# Binder Design Against a CENP-V/GFA Domain-Containing Protein

The target is a CENP-V/GFA domain-containing protein from the unclassified SAR116 cluster.

Target sequence: MKHYTGGCHCGQVRYQTSAELRPIIICHCRDCMKIIGNSIAATSAPEAEVEITETSLKWYRSSEIAERGFCSHCGASLFYRPTGTGRLAITAGTLDDASGLSCVGQIYAVSHPGFSPLPEGLQHVDDLYHQNKQTSDDDSSRW

Starting minibinder: QKKWPKVVPLAMVKAESEEELVEKLKEVLKEYIPDKEKLERVARKIAKEAKLPPGHKLIILIGGKNPTAEEIDIDYSNAPPQ

The two are predicted to dock like this:
Amino acid sequence: MKHYTGGCHCGQVRYQTSAELRPIIICHCRDCMKIIGNSIAATSAPEAEVEITETSLKWYRSSEIAERGFCSHCGASLFYRPTGTGRLAITAGTLDDASGLSCVGQIYAVSHPGFSPLPEGLQHVDDLYHQNKQTSDDDSSRW
Amino acid sequence: QKKWPKVVPLAMVKAESEEELVEKLKEVLKEYIPDKEKLERVARKIAKEAKLPPGHKLIILIGGKNPTAEEIDIDYSNAPPQ
Repeated sequence: MKHYTGGCHCGQVRYQTSAELRPIIICHCRDCMKIIGNSIAATSAPEAEVEITETSLKWYRSSEIAERGFCSHCGASLFYRPTGTGRLAITAGTLDDASGLSCVGQIYAVSHPGFSPLPEGLQHVDDLYHQNKQTSDDDSSRW
Repeated sequence: QKKWPKVVPLAMVKAESEEELVEKLKEVLKEYIPDKEKLERVARKIAKEAKLPPGHKLIILIGGKNPTAEEIDIDYSNAPPQ
């Protein structure tokens, strides 16, 4: 049974969960770049299973369908809430111990600005359909 | 308690309706679920459970060969247009 804890740099936002955290996926989207200054490695859990204790947590509504949770004291970006889904994404670097989680893919690689290389050997989910079928089938060429 | 294998096939799908989502899920899952009747049933259950909100893409984590709907986990992302 795995229990996870984490928080911001200054300690004013802490979280804990006993939920199963999904494998880590790296997001290269432009929102991540503007919010974090880089790609973001994240996991997630049902939000109802994440217990948050805080004095400085704020939510930035980054779009009509997304909110970003951050510590207003130290600036750490901890959470991404996709509206209406019941899920809460957690920035992997804010976990106290992530050693039980594996990174299994990356998304939105086309949006990466090109200042650093993309992770090697990591599946690209944006066109996973093509990557999983690239070697043998002719069905995608019929479009 | 779901345990994740070392290699976890992923897919990300966009759909504007539940029926479109079902068809895209069937296309992604057909190499993992050989039985056509099971494929249809699993895809429809995931699409209904996801209740994919407008603007989000569905991420699926496929937990192995011939999975049940309960062995497939879901998550969400939204991509800005640019």

Every structure and every binding outcome here is computed by a model; nothing has been measured at the bench.

## 1. I74V + Y76L + S77K

Three neighbours on the binder's third strand change together: Ile74 to Val, Tyr76 to Leu, Ser77 to Lys. Does the starting design, our first parent, gain or lose?

Result: the mutant is expected to be a weaker binder, so the parent stays. In the parent, Tyr76 lies against the target's Pro82, Thr85 and Arg87, and Ser77 hydrogen-bonds to the target's Tyr108. The model cannot place the mutant reliably, so its new contacts can't be read. Losing an aromatic ring or adding a long charged chain could each plausibly hurt, but the trio is not separated.

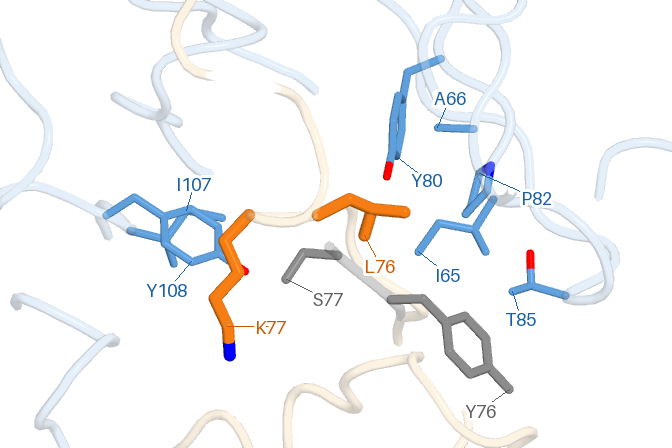
Close-up of Y76L and S77K laid onto the parent's pose, with old side chains gray, new ones orange, and target residues Ile65, Ala66, Tyr80, Pro82, Thr85, Ile107 and Tyr108 blue. Dashes in these pictures mark polar contacts in a single prediction; a bond that most other predictions lack is treated as absent in the text.

## 2. W4Y + P9R + D73Y

Now Trp4, in a loop near the start of the chain, becomes Tyr; Pro9 on strand 1 becomes Arg; Asp73 on strand 3 becomes Tyr. What should we expect?

Result: this mutant is expected to be a stronger binder and becomes the new parent. Trp4 covered only the target's Pro23, while Tyr4 also reaches Glu20, Leu21 and Arg22. Residue 9 grazes Gln123 before and after, and residue 73 has no steady contact either way. The whole pose moves, bringing Val7 onto the target's Val104 and Leu10 onto Gly105, with a backbone hydrogen bond from Leu10 to Gln123. The gain may owe much to that shift; no single mutation can claim it.

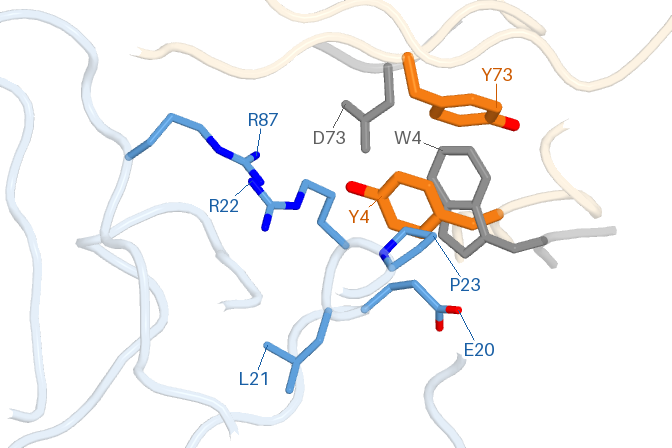
Close-up of W4Y and D73Y with target residues Glu20, Leu21, Arg22, Pro23 and Arg87.

## 3. D75S + Q82G

What if strand 3 trades Asp75 for Ser, while Gln82 at the chain's end becomes Gly?

Result: the pair is expected to hurt, and the parent is kept. Asp75 forms salt bridges with the target's Arg22 and Arg87 and a hydrogen bond to Ser44; Ser75 merely brushes Arg22. Gly82 makes only slight contact with Arg30 and Ser111. The likely reason is charge: Ser has none to offer two arginines. Still, the pose also shifts, and Q82G comes along.

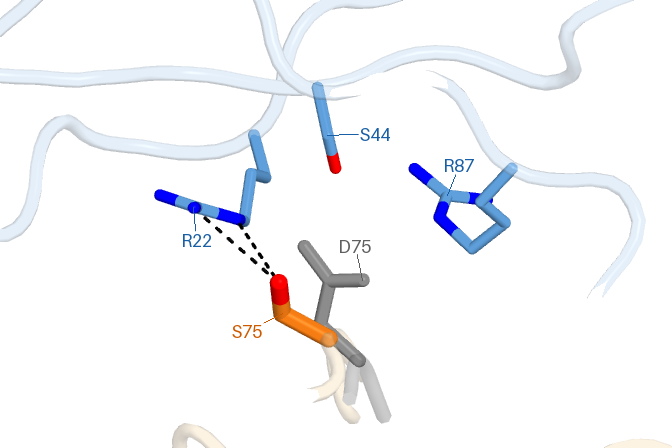
Close-up of D75S with target residues Arg22, Ser44 and Arg87.

## 4. A11S + P53T + A79K

Here Ala11 on strand 1 becomes Ser, Pro53 in a loop becomes Thr, and Ala79 near the end becomes Lys. Do these three help?

Result: they are expected to hurt as a group, so the parent stands. Yet the contacts hold up well. Residue 11 still skims the target's Val125, residue 53 still rests on Thr85, and Lys79 newly covers Cys29 and Tyr108, where Ala79 only grazed Tyr108. Nothing in this list explains the loss, a reminder that more contact is not always better binding.

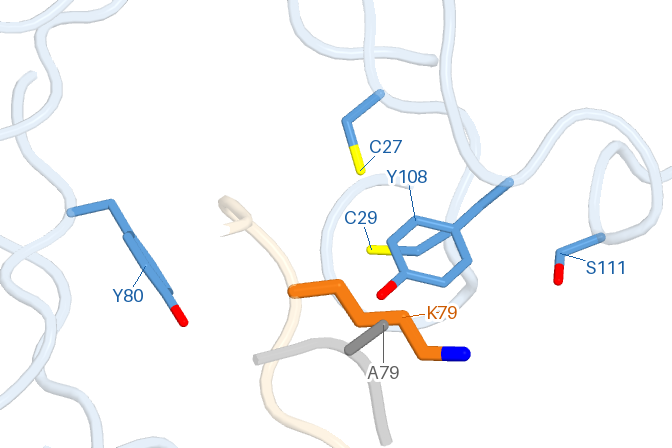
Close-up of A79K with target residues Cys27, Cys29, Tyr80, Tyr108 and Ser111.

## 5. R9A + H56G + Y76F

Suppose Arg9 on strand 1 is cut to Ala, His56 in a loop is cut to Gly, and Tyr76 on strand 3 loses its hydroxyl to become Phe. Which way does the prediction go?

Result: the mutant is expected to be a weaker binder, and the parent remains. His56 sits on the target's Ile65, Pro82 and Thr85, and its side chain hydrogen-bonds to the backbone of Thr83. Gly56 keeps none of this, presumably because it has no side chain. Phe76 holds Thr85 and Arg87 and adds Pro82, while residue 9 grazes Gln123 as before. The contacts point towards H56G, but the trial does not isolate it.

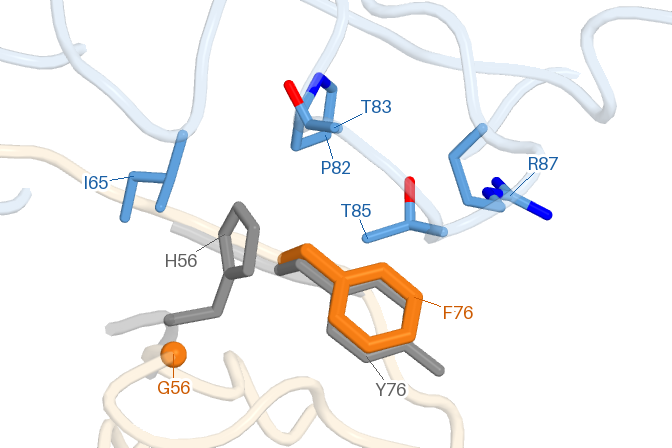
Close-up of Y76F and H56G with target residues Ile65, Pro82, Thr83, Thr85 and Arg87.

## 6. S77A

Take Ser77 on strand 3 alone and make it Ala. What does losing one hydroxyl do?

Result: the mutation is expected to help, and S77A joins the parent. Ser77 hydrogen-bonds to the target's Tyr108; Ala77 gives that up and only grazes Tyr80 and Ile107. Elsewhere, Met12 gains a backbone hydrogen bond with Leu128, and Lys24 settles on Tyr129. Perhaps a small, nonpolar residue is simply easier to bury here than a polar one.

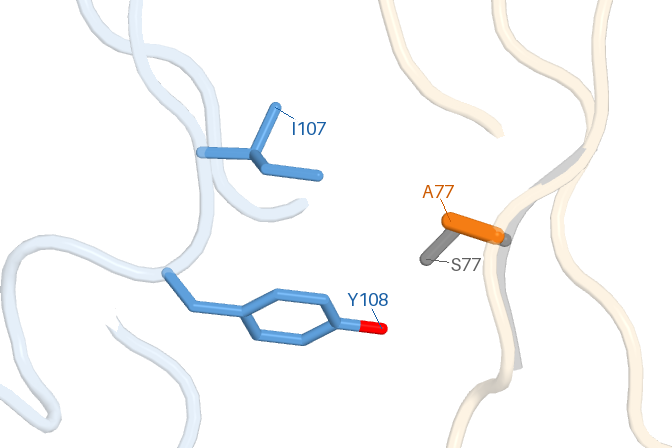
Close-up of S77A with target residues Ile107 and Tyr108.

## 7. A77G

If Ala is small, is Gly at the same position any different?

Result: the mutant is expected to bind about as well as the parent, which is kept. Gly77 still grazes Tyr80 but no longer Ile107. Lys57 gains a hydrogen bond to the target's Tyr108, while Lys24 leaves Tyr129. Ala77 made so little contact that removing its methyl group probably costs little.

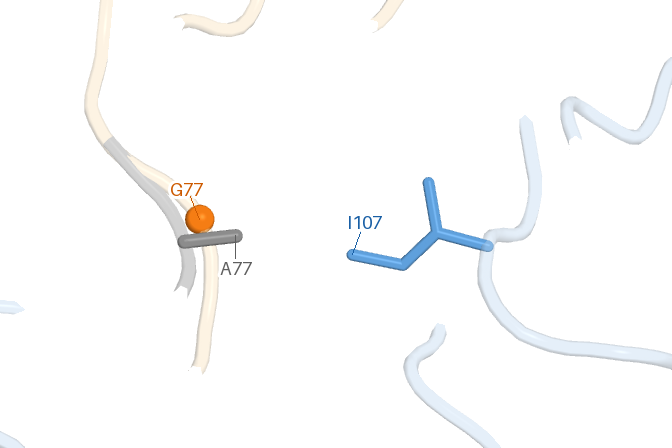
Close-up of A77G with target residue Ile107.

## 8. L10F

Leu10 is on strand 1. What happens when it becomes the larger, aromatic Phe?

Result: this is expected to hurt, and Leu10 stays in the parent. Leu10 nestles against the target's Ile25, Gly105 and Gln123. Phe10 touches all three and adds Ile107 and Val125, keeping the backbone bond to Gln123. So the contact list grows while the predicted binding falls. A plausible reason is that the bulkier ring fits this spot less comfortably.

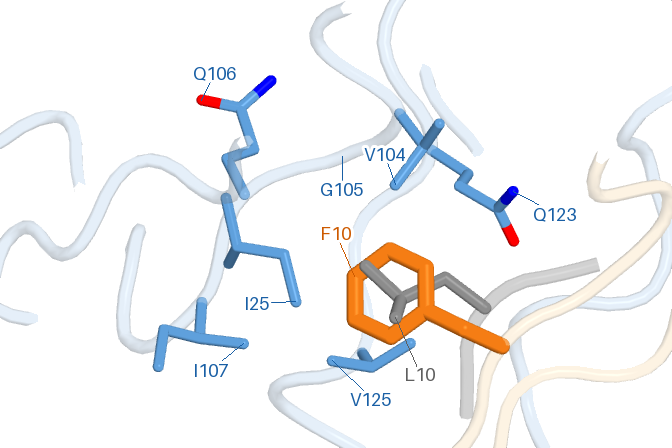
Close-up of L10F with target residues Ile25, Val104, Gly105, Gln106, Ile107, Gln123 and Val125.

## 9. Y4L

Does loop residue 4 need to be aromatic, or will Leu do?

Result: no real change is expected, so the parent keeps Tyr4. Leu4 retains the backbone hydrogen bond to the target's Glu20 and still lies on Glu20, Arg22 and Pro23, losing only Leu21. Tyr73 also moves onto Arg22 and hydrogen-bonds to Arg87. Leu is probably greasy enough to cover Pro23 without a ring or hydroxyl.

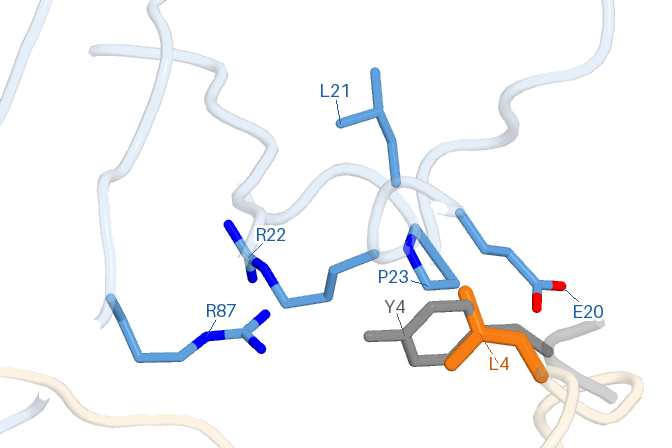
Close-up of Y4L with target residues Glu20, Leu21, Arg22, Pro23 and Arg87.

## 10. V7N

Val7 is a nonpolar loop residue just before strand 1. What if it becomes polar Asn?

Result: the mutant is expected to be a stronger binder and is the new parent. Val7 covered the target's Val104; Asn7 instead lightly touches Asp139, Ser140 and Trp143. Val8 takes over Val104 and gains a backbone hydrogen bond to Gln123, while the side chain of Lys65 bonds to the backbone of Trp143. Met12 loses its contact with Asp126 and its backbone bond with Leu128. Asn likely suits the polar Asp139 and Ser140 better than Val does.

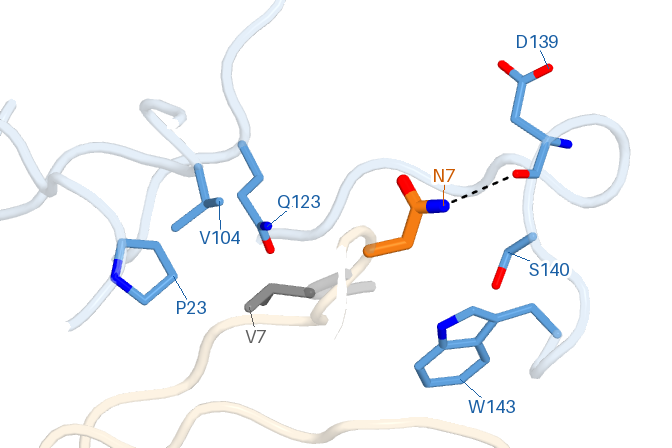
Close-up of V7N with target residues Pro23, Val104, Gln123, Asp139, Ser140 and Trp143.

## 11. Y4L + K65E + D75E

Y4L returns, now with loop residue Lys65 changed to Glu and strand 3's Asp75 lengthened to Glu. How does the trio fare?

Result: it is expected to be a far weaker binder, and the parent is unchanged. Glu75 keeps every contact of Asp75: Arg22, Arg87 and Ser44. Lys65, which bonded to the target's Arg142 and Trp143, becomes Glu65 with no steady contact, and Leu4 also comes loose. Arg9 and Tyr32 leave Trp143 as the pose shifts. Reversing the charge at 65 may contribute, but the three mutations cannot be told apart.

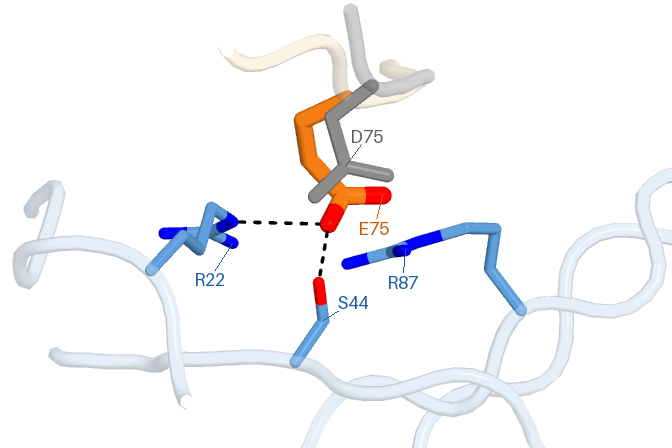
Close-up of D75E with target residues Arg22, Ser44 and Arg87.

## 12. K3R + E27F

Lys3, in the first loop, becomes Arg, and Glu27 on helix 1 becomes Phe. Is either worth having?

Result: together they are expected to leave binding about level, so the parent is kept. Arg3 rests on the target's Glu20 just as Lys3 did, which fits one positive charge replacing another. Phe27 finds Tyr129, where Glu27 had no steady partner, yet that new contact brings no predicted gain.

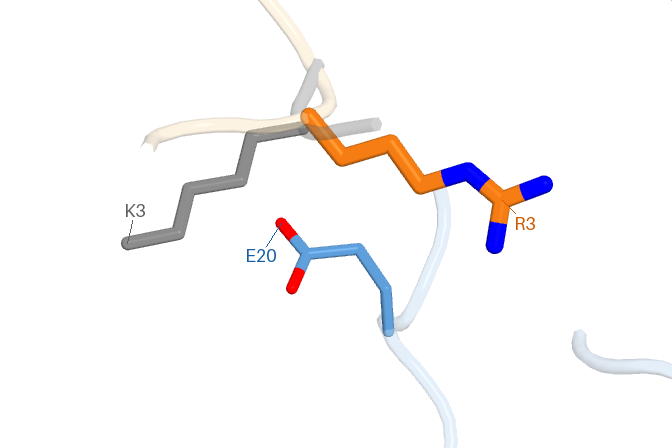
Close-up of K3R with target residue Glu20.

## 13. E27Y + K57V

Position 27 now becomes Tyr, and Lys57 on strand 2 becomes Val. What does this pair do?

Result: the pair is expected to help, and both mutations enter the parent. Tyr27 only grazes the target's Tyr129. Lys57 lay on Asp127; Val57 lightly touches Tyr108 and Leu128 instead. His56 next door gains Thr83. These modest changes hardly account for the improvement, and the credit cannot be divided.

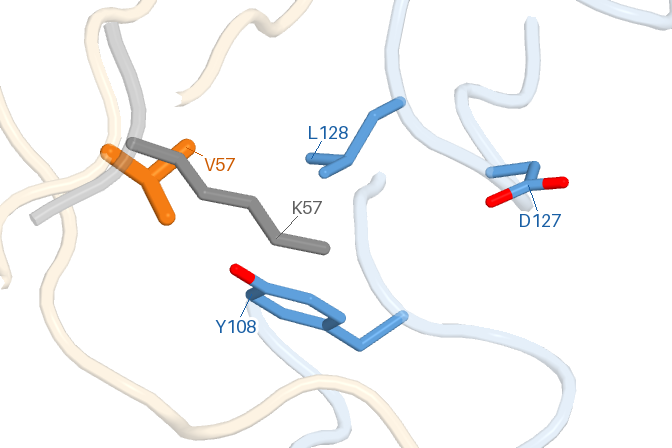
Close-up of K57V with target residues Tyr108, Asp127 and Leu128.

## 14. V8I + L61Y

What if two nonpolar residues grow, loop residue Val8 to Ile and strand 2's Leu61 to Tyr?

Result: the mutant is expected to be a far weaker binder, and the parent holds. Ile8 keeps its backbone bond to Gln123 but swaps the target's Val104 for Pro23. Tyr61 actually gains, adding a hydrogen bond to Arg22 and contact with Ile25. Meanwhile Ile62 and Lys65 both lose Trp143. The added bulk may disturb these neighbours, though which mutation matters more is unknown.

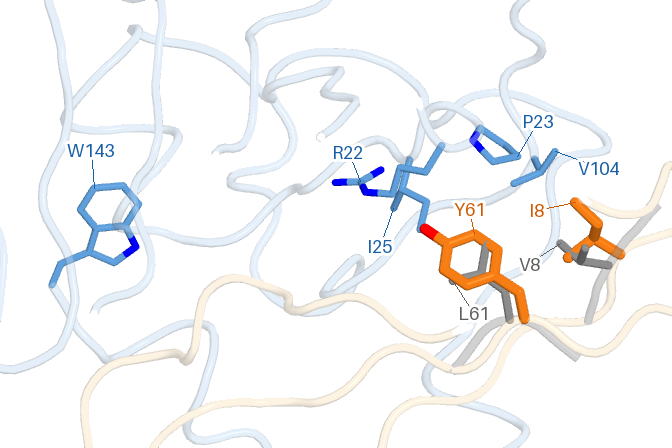
Close-up of L61Y and V8I with target residues Arg22, Pro23, Ile25, Val104 and Trp143.

## 15. L10Q + A11R + K65N

Strand 1 turns polar as Leu10 becomes Gln and Ala11 becomes Arg, while Lys65 in its loop becomes Asn. Can the interface adapt?

Result: this is expected to hurt badly, and the parent stays. Leu10 touched the target's Ile25, Val104, Gly105, Gln123 and Val125; Gln10 keeps only Gln123 and adds a side-chain hydrogen bond to the backbone of Gln106. Arg11 grazes Gln123, and Asn65 loses Ser141, Arg142 and Trp143. A polar side chain is likely a poor match for the nonpolar Ile25, Val104 and Val125, but K65N and a shifted pose share the blame.

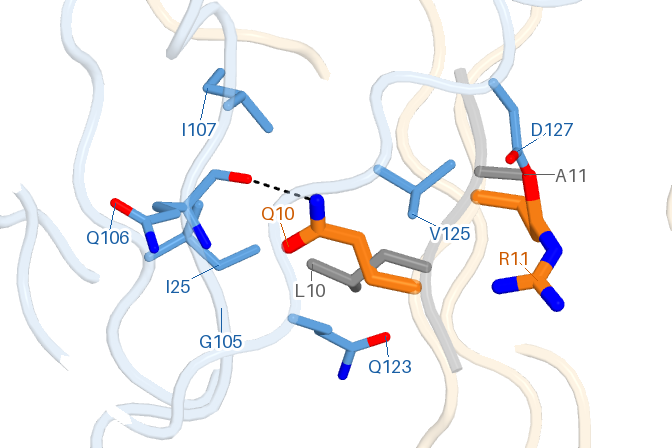
Close-up of L10Q and A11R with target residues Ile25, Gly105, Gln106, Ile107, Gln123, Val125 and Asp127.

## 16. L10M + E31D

Leu10 becomes Met, similar in size and still nonpolar, and Glu31 on helix 1 becomes Asp. Is that gentle enough?

Result: the mutant is expected to be a weaker binder, and the parent stands. Met10 repeats every contact of Leu10, and Asp31 barely meets the target's Gln131. The visible losses lie elsewhere: Ile62 leaves Trp143, and Lys65 drops its hydrogen bond there. Why these mutations would cause that, the contacts do not say.

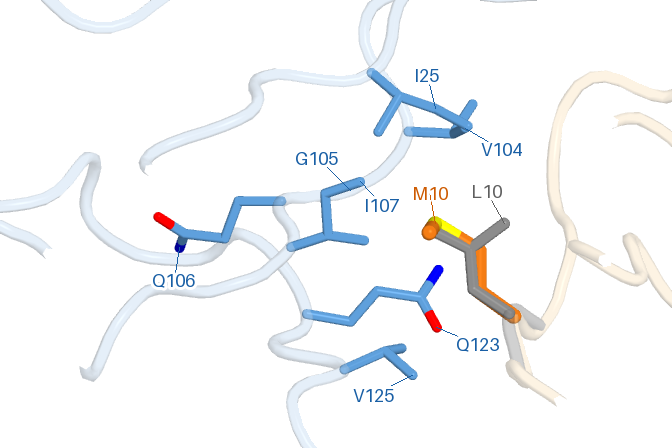
Close-up of L10M with target residues Ile25, Val104, Gly105, Gln106, Ile107, Gln123 and Val125.

## The final design

The best design is the parent left standing, carrying W4Y, V7N, P9R, E27Y, K57V, D73Y and S77A. It is expected to be a far stronger binder than the start, and the model is confident of its interface.

Final sequence: QKKYPKNVRLAMVKAESEEELVEKLKYVLKEYIPDKEKLERVARKIAKEAKLPPGHVLIILIGGKNPTAEEIYIDYANAPPQ

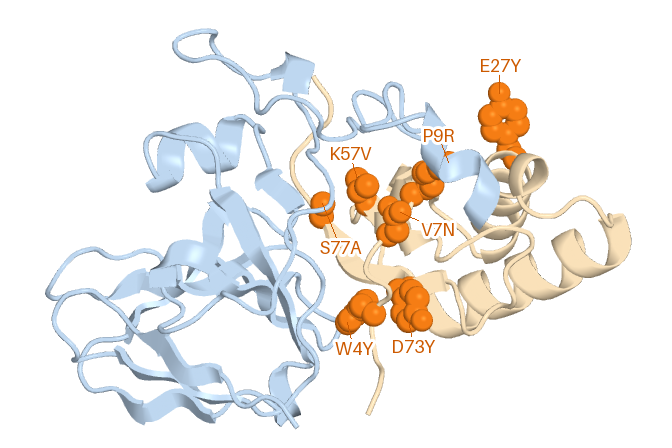
The whole final complex, target pale blue and binder pale orange, with the side chains that differ from the start shown as orange spheres.

## What this target wants from a binder

The predictions favor a nonpolar strand 1 centred on Leu10, against the target's Ile25, Val104 and Val125. Phe alone is expected to hurt there, and Met and Gln fall short in combinations.

They favor an acid at 75 to meet Arg22 and Arg87. Asp is the safe choice; Glu keeps the contacts but was tried only in a losing group. At 77, small Ala or Gly serves well. At 4, Tyr and Leu look equivalent when swapped alone. At 7, polar Asn is favored over Val.

His56 and aromatic Tyr76 appear worth keeping around Pro82 and Thr85, though their replacements were tested only in company.

Finally, protect the target's Trp143, held by Arg9, Tyr32, Ile62 and Lys65. Mutants that loosen this grip are all expected to be weaker, so avoid Glu or Asn at 65 and be wary of extra bulk at 8 and 61, while remembering that those mutations were never tested singly.